# Reading an antibody interface with 8-oxo-dGTP diphosphatase

The target was a bacterial 8-oxo-dGTP diphosphatase: MNIISVSAGIILNDRKEILLTERISTDKIFSGWEFPGGKLEKDENAEQALIRELKEELNVLVKVESYCLDAIHHYPNISVNLTAFYCRIVSGEPNLIVHNGLKWVKYNELLSYQLLPADIPIAKKIIEDFKNAKN

The starting binder was an antibody Fv: VH: EVQLVESGGGLVQPGRSLRLSCTASGFIVGDYFIDWVRQAPGKGLEWVAEIANIVQDGHTEYAESVKGRFTISRDDSKSIVYLQMNSLRTEDTALYYCTRGEPDPRGFRDKDGMEVWGKGTTVTVSS VL: DIQMTQSPSSVSASVGDRVTITCRASQSILIRLNWYQQKPGKAPKLLIYKATRLESGVPSRFSGSGSGTDFTLTISSLQPEDFASYFCQQDKTFPLTFGGGTKVEME

Co-folded model of the target and the binder:
């Protein structure tokens, strides 16, 4: 089984909203929301890949604050390990370089967006983390 | 070793049919996007057709110049992608390449270019 | 359909020269642009995808830049093996379309 490693950023702003980014397929049949990030390159760890991808895709520099989870999603012939980190922007403002849209979302509204299948476990973990922090 | 090998080209008269085969080795063909790209003698590259990976339900797309005449299909058990070419015209004369594109890791309907190319098979449509 | 216009159609250059090839899309393709190299009698080879990302095994003298409608492929110091034709290609919207190509020839 082929496993592809991907990193994802849970980017929080000062209002504790989380950045979702929208992708639309080339054939325009499908669009979906994701936590921005990308595939690891040779000799990168997941944090390095995340910082690089967010600079390339959003033109922002982030600081990784903490690990969130690894989410494994199985497709028929491949598996994706999505490593998610909480992070904040230290420089720049997000702009649309690769994505079709972006939205700052309250944690309890994350699941109202059509998330990509691999990103749904991340959203559920965020909701759990925010609820636990209130207690 | 990852390879794509095209076959089935030849000389045919206008109006006739031909089926090209793209045999994949070293990878599971259903995991990738497969495209046909053609190049007329002394000319540039022209995209012809695409069949998406299995995660994208094998969605197919065609260039307007071939829509309704060409059909791309995949036989996963044989690791072969076919291009059925009906009602051939002289302007279909070209070297036909089969290509592989790596899918988006999140199961999205995109690929990152065409990173593997075959050597091509020549189709000549002449009366 | 998105038209891809490459310029120049050909360039004469010497080993060691900096070569710049441009590609213009008829409408925004964000960064959904790929660059290919094709040597005579050979299949095309992917050099760059997503406008700026170097494909594995491609020498670092190749670089890509741009977003939206205007894109550039740069060869920082031309080598003998770089005399070839170069094609841009967009994959933002079907049909996928190639630029007309740029032939880099020995001066």
């Amino acid at each position: 089984m082929n496993i592809i490693s991907v990193s994802a950023g849970i980017i929080l702003n000062d209002r504790k909203e989380i950045l979702l980014t929208e992708r639309i397929s080339t054939d325009k049949i499908f669009s979906g929301w994701e936590f921005p990030g990308g595939k690891l390159e040779k000799d990168e760890n997941a944090e390095q890949a995340l910082i690089r991808e967010l600079k390339e895709e959003l033109n922002v520099l982030v600081k990784v604050e903490s690990y969130c989870l690894d989410a494994i999603h199985h497709y028929p012939n491949i598996s994706v390990n999505l490593t998610a980190f909480y992070c904040r922007i230290v420089s720049g403002e997000p702009n649309l370089i690769v994505h079709n849209g972006l939205k700052w979302v309250k944690y309890n509204e994350l699941l109202s967006y059509q998330l990509l299948p691999a990103d749904i476990p991340i959203a559920k973990k965020i909701i759990e983390d925010f609820k636990n922090a209130k207690n | 070793e990852v390879q794509l090998v095209e076959s089935g080209g030849g000389l045919v008269q206008p109006g006739r049919s031909l089926r090209l085969s793209c045999t994949a080795s070293g990878f599971i063909v259903g995991d990738y996007f497969i495209d046909w790209v053609r190049q007329a003698p002394g000319k540039g590259l022209e995209w012809v057709a695409e069949i998406a990976n299995i995660v994208q339900d094998g969605h197919t797309e065609y260039a307007e110049s071939v829509k309704g005449r060409f059909t791309i299909s995949r036989d996963d058990s044989k690791s072969i992608v076919y291009l059925q070419m009906n009602s051939l015209r002289t302007e279909d004369t070209a070297l036909y390449y089969c290509t592989r594109g790596e899918p988006d890791p999140r199961g999205f309907r995109d690929k990152d270019g065409m990173e593997v190319w075959g050597k091509g098979t020549t189709v000549t449509v002449s009366s | 359909d998105i038209q891809m216009t490459q310029s120049p159609s050909s360039v004469s250059a010497s080993v060691g020269d900096r070569v710049t090839i441009t590609c213009r899309a008829s409408q925004s393709i964000l960064i959904r642009l790929n660059w290919y190299q094709q040597k005579p009698g050979k299949a095309p080879k992917l050099l760059i995808y997503k406008a700026t990302r170097l494909e594995s095994g491609v020498p670092s003298r190749f670089s890509g830049s741009g977003s939206g409608t205007d894109f550039t492929l740069t060869i920082s110091s031309l080598q003998p093996e770089d005399f070839a034709s170069y094609f841009c290609q967009q994959d933002k919207t079907f049909p996928l379309t190639f630029g007309g190509g740029t032939k880099v020839e020995m001066e």

We will mark the binder's heavy and light chains H: and L:, number each sequentially, and leave target residues without a prefix. Every structure and binding outcome here was computed, and none was measured.

Picture the site in three parts. A stretch from R23 to F30 met both antibody chains. A patch around Y75, P76 and N77 met CDR-H1 and CDR-H2. CDR-H3 reached toward I4, K39 and the acidic pair E34 and D119. Each mutant was compared with its parent, the best design up to that point.

## D to F at position H:31, L to H at position L:96

With these edits applied, predicted binding went down. H:D31 had hydrogen-bonded to N77, while L:L96 had only grazed T26. A phenylalanine side chain cannot make that bond, but the mutant could not be placed reliably, so the cause stayed open.

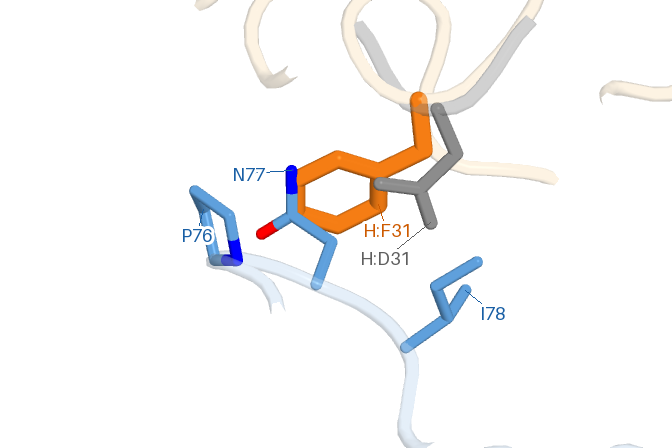
D to F at position H:31, overlaid on the parent's pose near P76, N77 and I78, with the old side chain gray, the new one orange and target residues blue. Throughout, dashed lines are the polar contacts of just the one model drawn; some don't hold up in repeat predictions, and the text doesn't count them.

## P to Y at position H:105, R to G at position H:106

This pair was tried, and modelled binding dropped. H:P105 had rested against I4, V6 and K39, and H:R106 had formed salt bridges with E34 and D119. Glycine would forfeit those bridges, a plausible cause, though no dependable structure showed it.

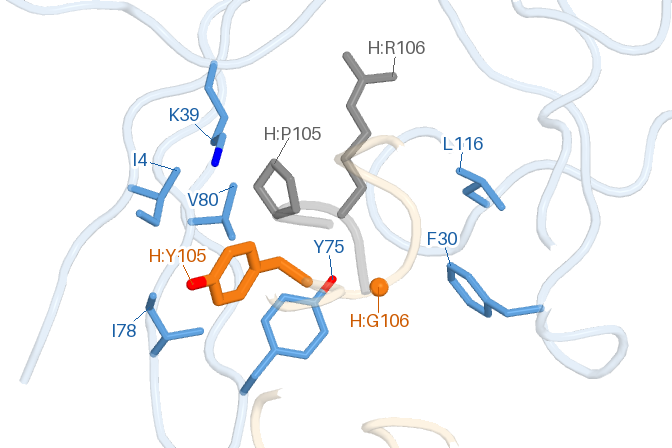
P to Y at position H:105 and R to G at position H:106, with I4, K39, Y75 and L116.

## D to N at position H:31, P to M at position H:105

For this mutant, the computed result was a loss relative to the parent. The old residues had touched N77 and the I4, V6 and K39 surface, respectively. The new arrangement was uncertain, so we cannot blame either edit.

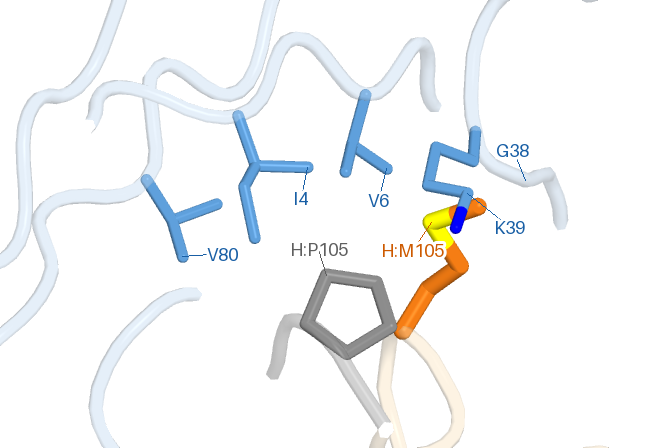
P to M at position H:105, overlaid on the parent's pose near I4, V6 and K39.

## I to M at position H:54

Incorporating this edit left predicted affinity about the same. Isoleucine had only brushed N77, and methionine found no lasting contact, so little seemed to be at stake. The parent stayed.

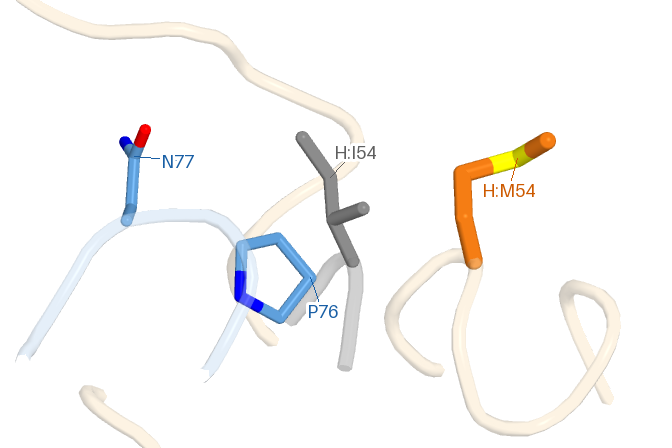
I to M at position H:54, with P76 and N77.

## R to L at position H:106, L to S at position L:96

When these edits were applied, computed binding fell. Leucine could not replace arginine's charge beside E34 and D119, whereas L:L96 had little contact to lose. That pointed toward H:106, although the edits were paired and the mutant's placement was unreliable.

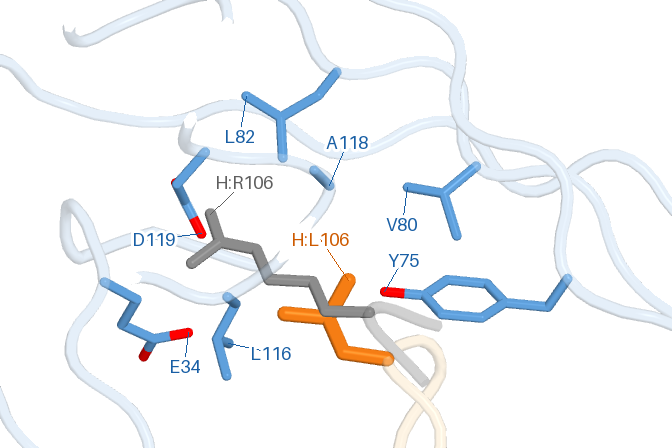
R to L at position H:106, with E34, L82, L116 and D119.

## D to L at position H:31, V to F at position H:55

These edits were tried, and binding dropped in the model. H:D31 had bonded to N77, and H:V55 had fitted against Y75 and P76. A lost bond or a crowding ring could have been responsible, but no trustworthy structure emerged. The starting design remained the parent.

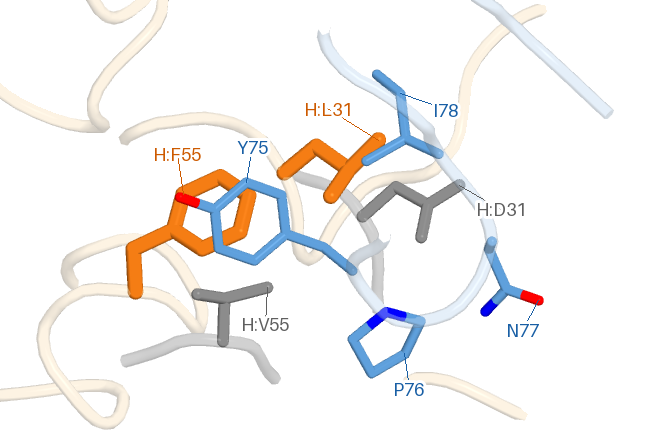
D to L at position H:31 and V to F at position H:55, with Y75, P76 and N77.

## P to Y at position H:105, F to M at position L:94

Here the result was a large predicted gain over the parent. H:Y105 kept proline's contacts with I4 and K39, though not V6. L:M94 stayed against T26 and D27, adding a hydrogen bond between its backbone and that of T26. Meanwhile, H:F108 let go of F30 and L116.

Both edits were carried forward. Notice that this same tyrosine had appeared in a losing mutant, which suggests that the accompanying glycine at H:106 had been the trouble.

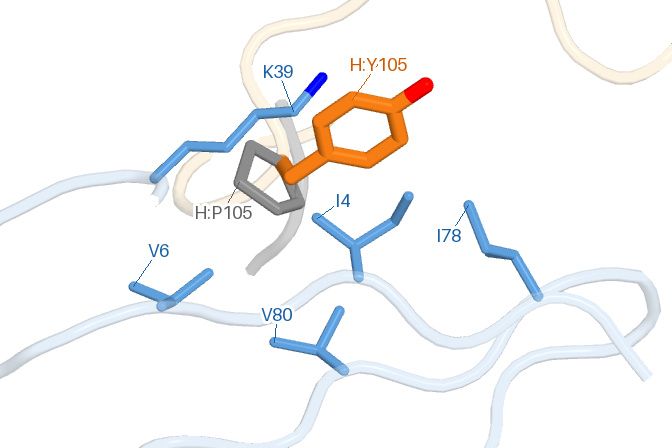
P to Y at position H:105, with I4, V6 and K39.

## G to S at position H:107

Incorporating this edit boosted predicted affinity. Glycine had made no consistent contact, whereas serine reached L116, perhaps filling a small gap. Elsewhere, H:Q56 gained a hydrogen bond to D27, while the L:M94 backbone bond and the salt bridge from H:D104 to R23 disappeared. This mutant became the parent.

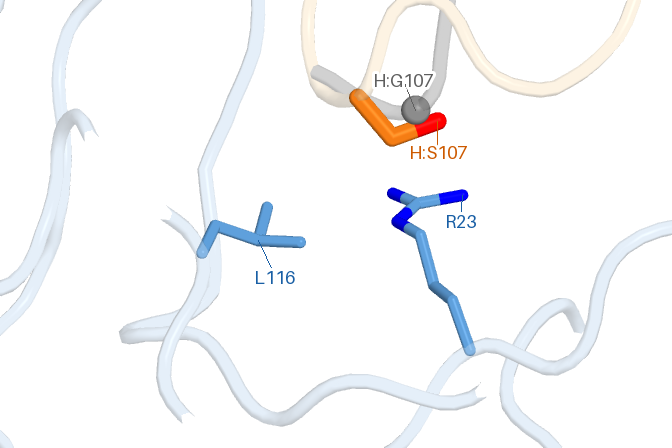
G to S at position H:107, with R23 and L116.

## S to V at position H:107, R to K at position H:109

With this pair applied, predicted binding went down sharply. Valine kept L116 and added F30, and lysine touched F30 as arginine had, so the local contacts did not explain it. Farther off, H:D104 regained R23, but H:Q56 lost its bond to D27 and H:R106 lost L82.

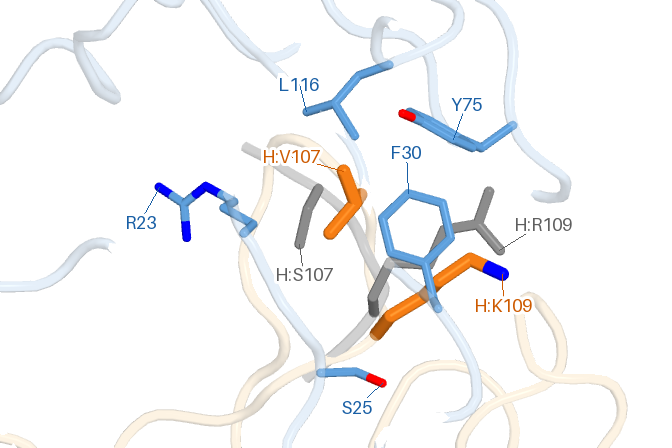
S to V at position H:107 and R to K at position H:109, with R23, F30 and L116.

## V to D at position H:55

Aspartate was tried, and modelled binding dropped steeply. Valine had leaned on Y75, while aspartate merely skimmed N77. Its neighbors suffered too: H:I54 lost P76, and H:Q56 lost D27 and I29. A charge probably suited this aromatic surface poorly, loosening CDR-H2.

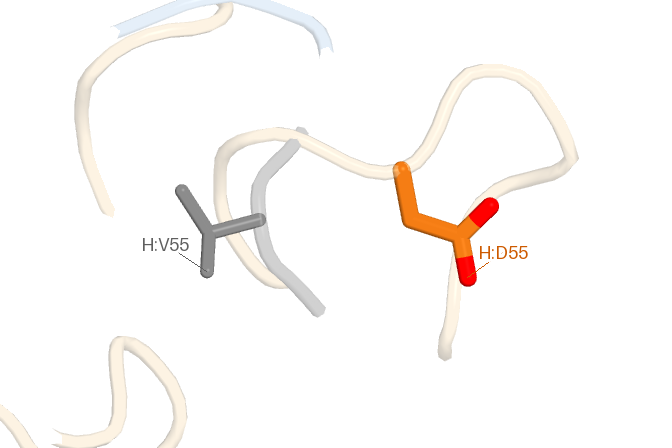
V to D at position H:55, with the parent overlaid on the mutant's pose and no target residue near enough to draw.

## Y to M at position H:105, S to Q at position H:107

For this mutant, computed binding showed a loss against the parent. Methionine touched I4 and K39, where tyrosine had by then touched I4 and I78. Glutamine kept L116 and hydrogen-bonded to Y75 and D119, while H:Q56 lost its bond to D27. So new hydrogen bonds did not guarantee a better design.

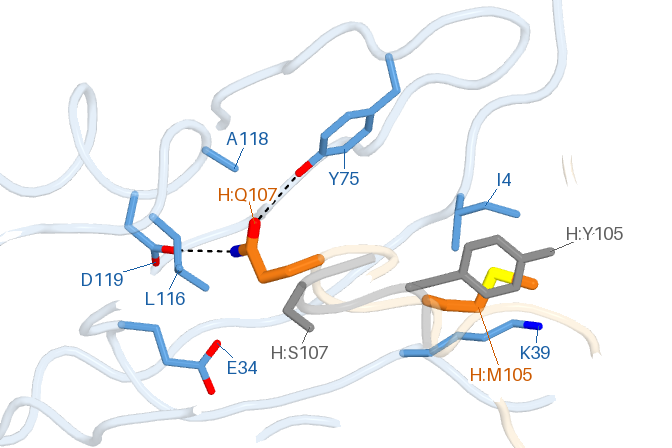
Y to M at position H:105 and S to Q at position H:107, with I4, K39, Y75 and D119.

## F to D at position H:108

Incorporating aspartate greatly reduced predicted affinity. In this parent, the ring had lain against Y75, I78 and V80, and aspartate retained only Y75. The likely cost was trading hydrophobic contact for a charge that prefers water.

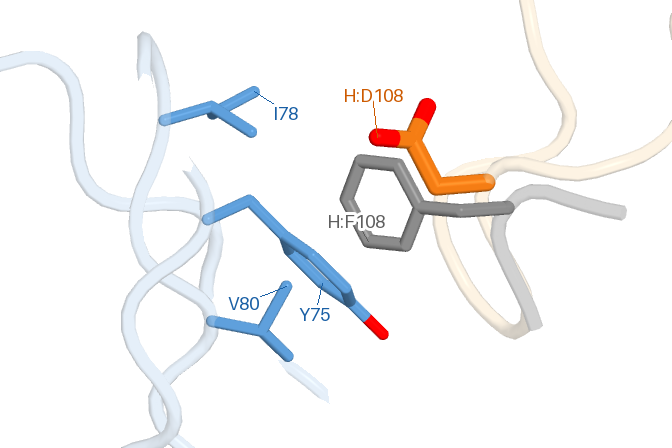
F to D at position H:108, with Y75, I78 and V80.

## G to E at position H:30, R to L at position H:109

Once these edits were applied, predicted binding went up. H:E30 hydrogen-bonded to N77, where glycine had had no stable partner. H:R109 had touched only F30 in the parent, but leucine nestled among R23, I24, S25, F30 and S31. Removing a positive charge near R23 may also have helped. Neither edit was tested alone, and both were carried forward.

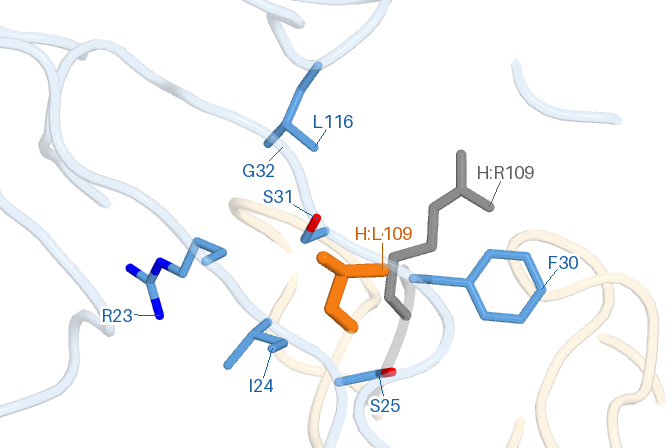
R to L at position H:109, with R23, I24, S25, F30 and S31.

## M to F at position L:94

Phenylalanine was tried again, and modelled binding held about steady. It kept T26 and D27, adding contact with I29 and a backbone hydrogen bond to D27, to no clear benefit. Methionine stayed. This hinted that H:Y105 had driven their earlier joint gain, although the surrounding sequence had since changed.

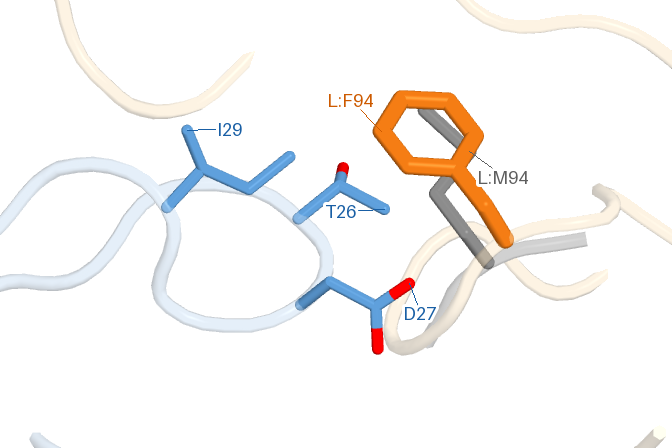
M to F at position L:94, with T26, D27 and I29.

## R to F at position H:106

The predicted result was a large loss relative to the parent. Phenylalanine kept E34, G37 and G38 and added V6, A8 and P36, but gave up the salt bridge to D119 and the hydrogen bond to the F35 backbone. Broader contact apparently could not replace those polar interactions.

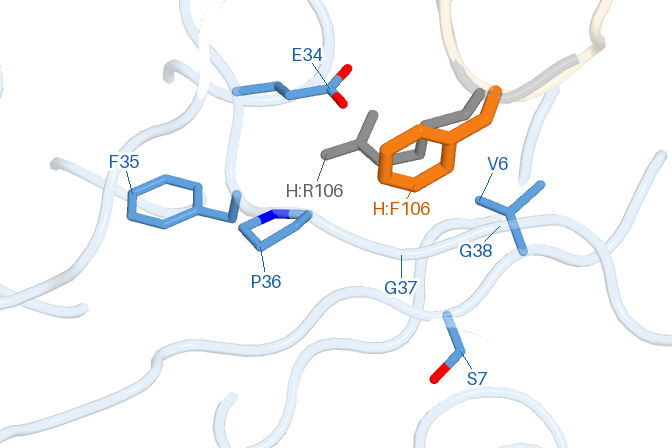
R to F at position H:106, with V6, E34, F35 and P36.

## The overall best design

The best design had this sequence: VH: EVQLVESGGGLVQPGRSLRLSCTASGFIVEDYFIDWVRQAPGKGLEWVAEIANIVQDGHTEYAESVKGRFTISRDDSKSIVYLQMNSLRTEDTALYYCTRGEPDYRSFLDKDGMEVWGKGTTVTVSS VL: DIQMTQSPSSVSASVGDRVTITCRASQSILIRLNWYQQKPGKAPKLLIYKATRLESGVPSRFSGSGSGTDFTLTISSLQPEDFASYFCQQDKTMPLTFGGGTKVEME

It carried H:E30, H:Y105, H:S107, H:L109 and L:M94. Its predicted binding was far better than that of the start, and its interface was modelled with confidence.

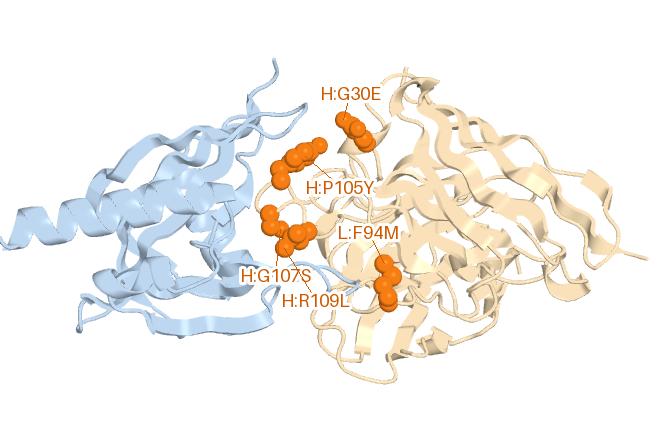
The whole final complex, with the target pale blue, the binder pale orange and side chains that differ from the start as orange spheres.

## What this target wanted

The predictions favored an interface centered on CDR-H3. Single edits made the clearest case: arginine at H:106 facing E34 and D119, a hydrophobic ring at H:108 against Y75, I78 and V80, and serine over glycine at H:107. In CDR-H2, they favored nonpolar valine at H:55 beside Y75.

Paired edits gave less direct support to tyrosine at H:105, leucine at H:109, and acidic hydrogen-bond partners for N77 at H:30 and H:31. H:54 and L:94 tolerated the hydrophobic swaps tried.

The predictions argued against removing the H:106 arginine, against putting aspartate on the hydrophobic patch around Y75 and, more tentatively, against going larger than serine at H:107.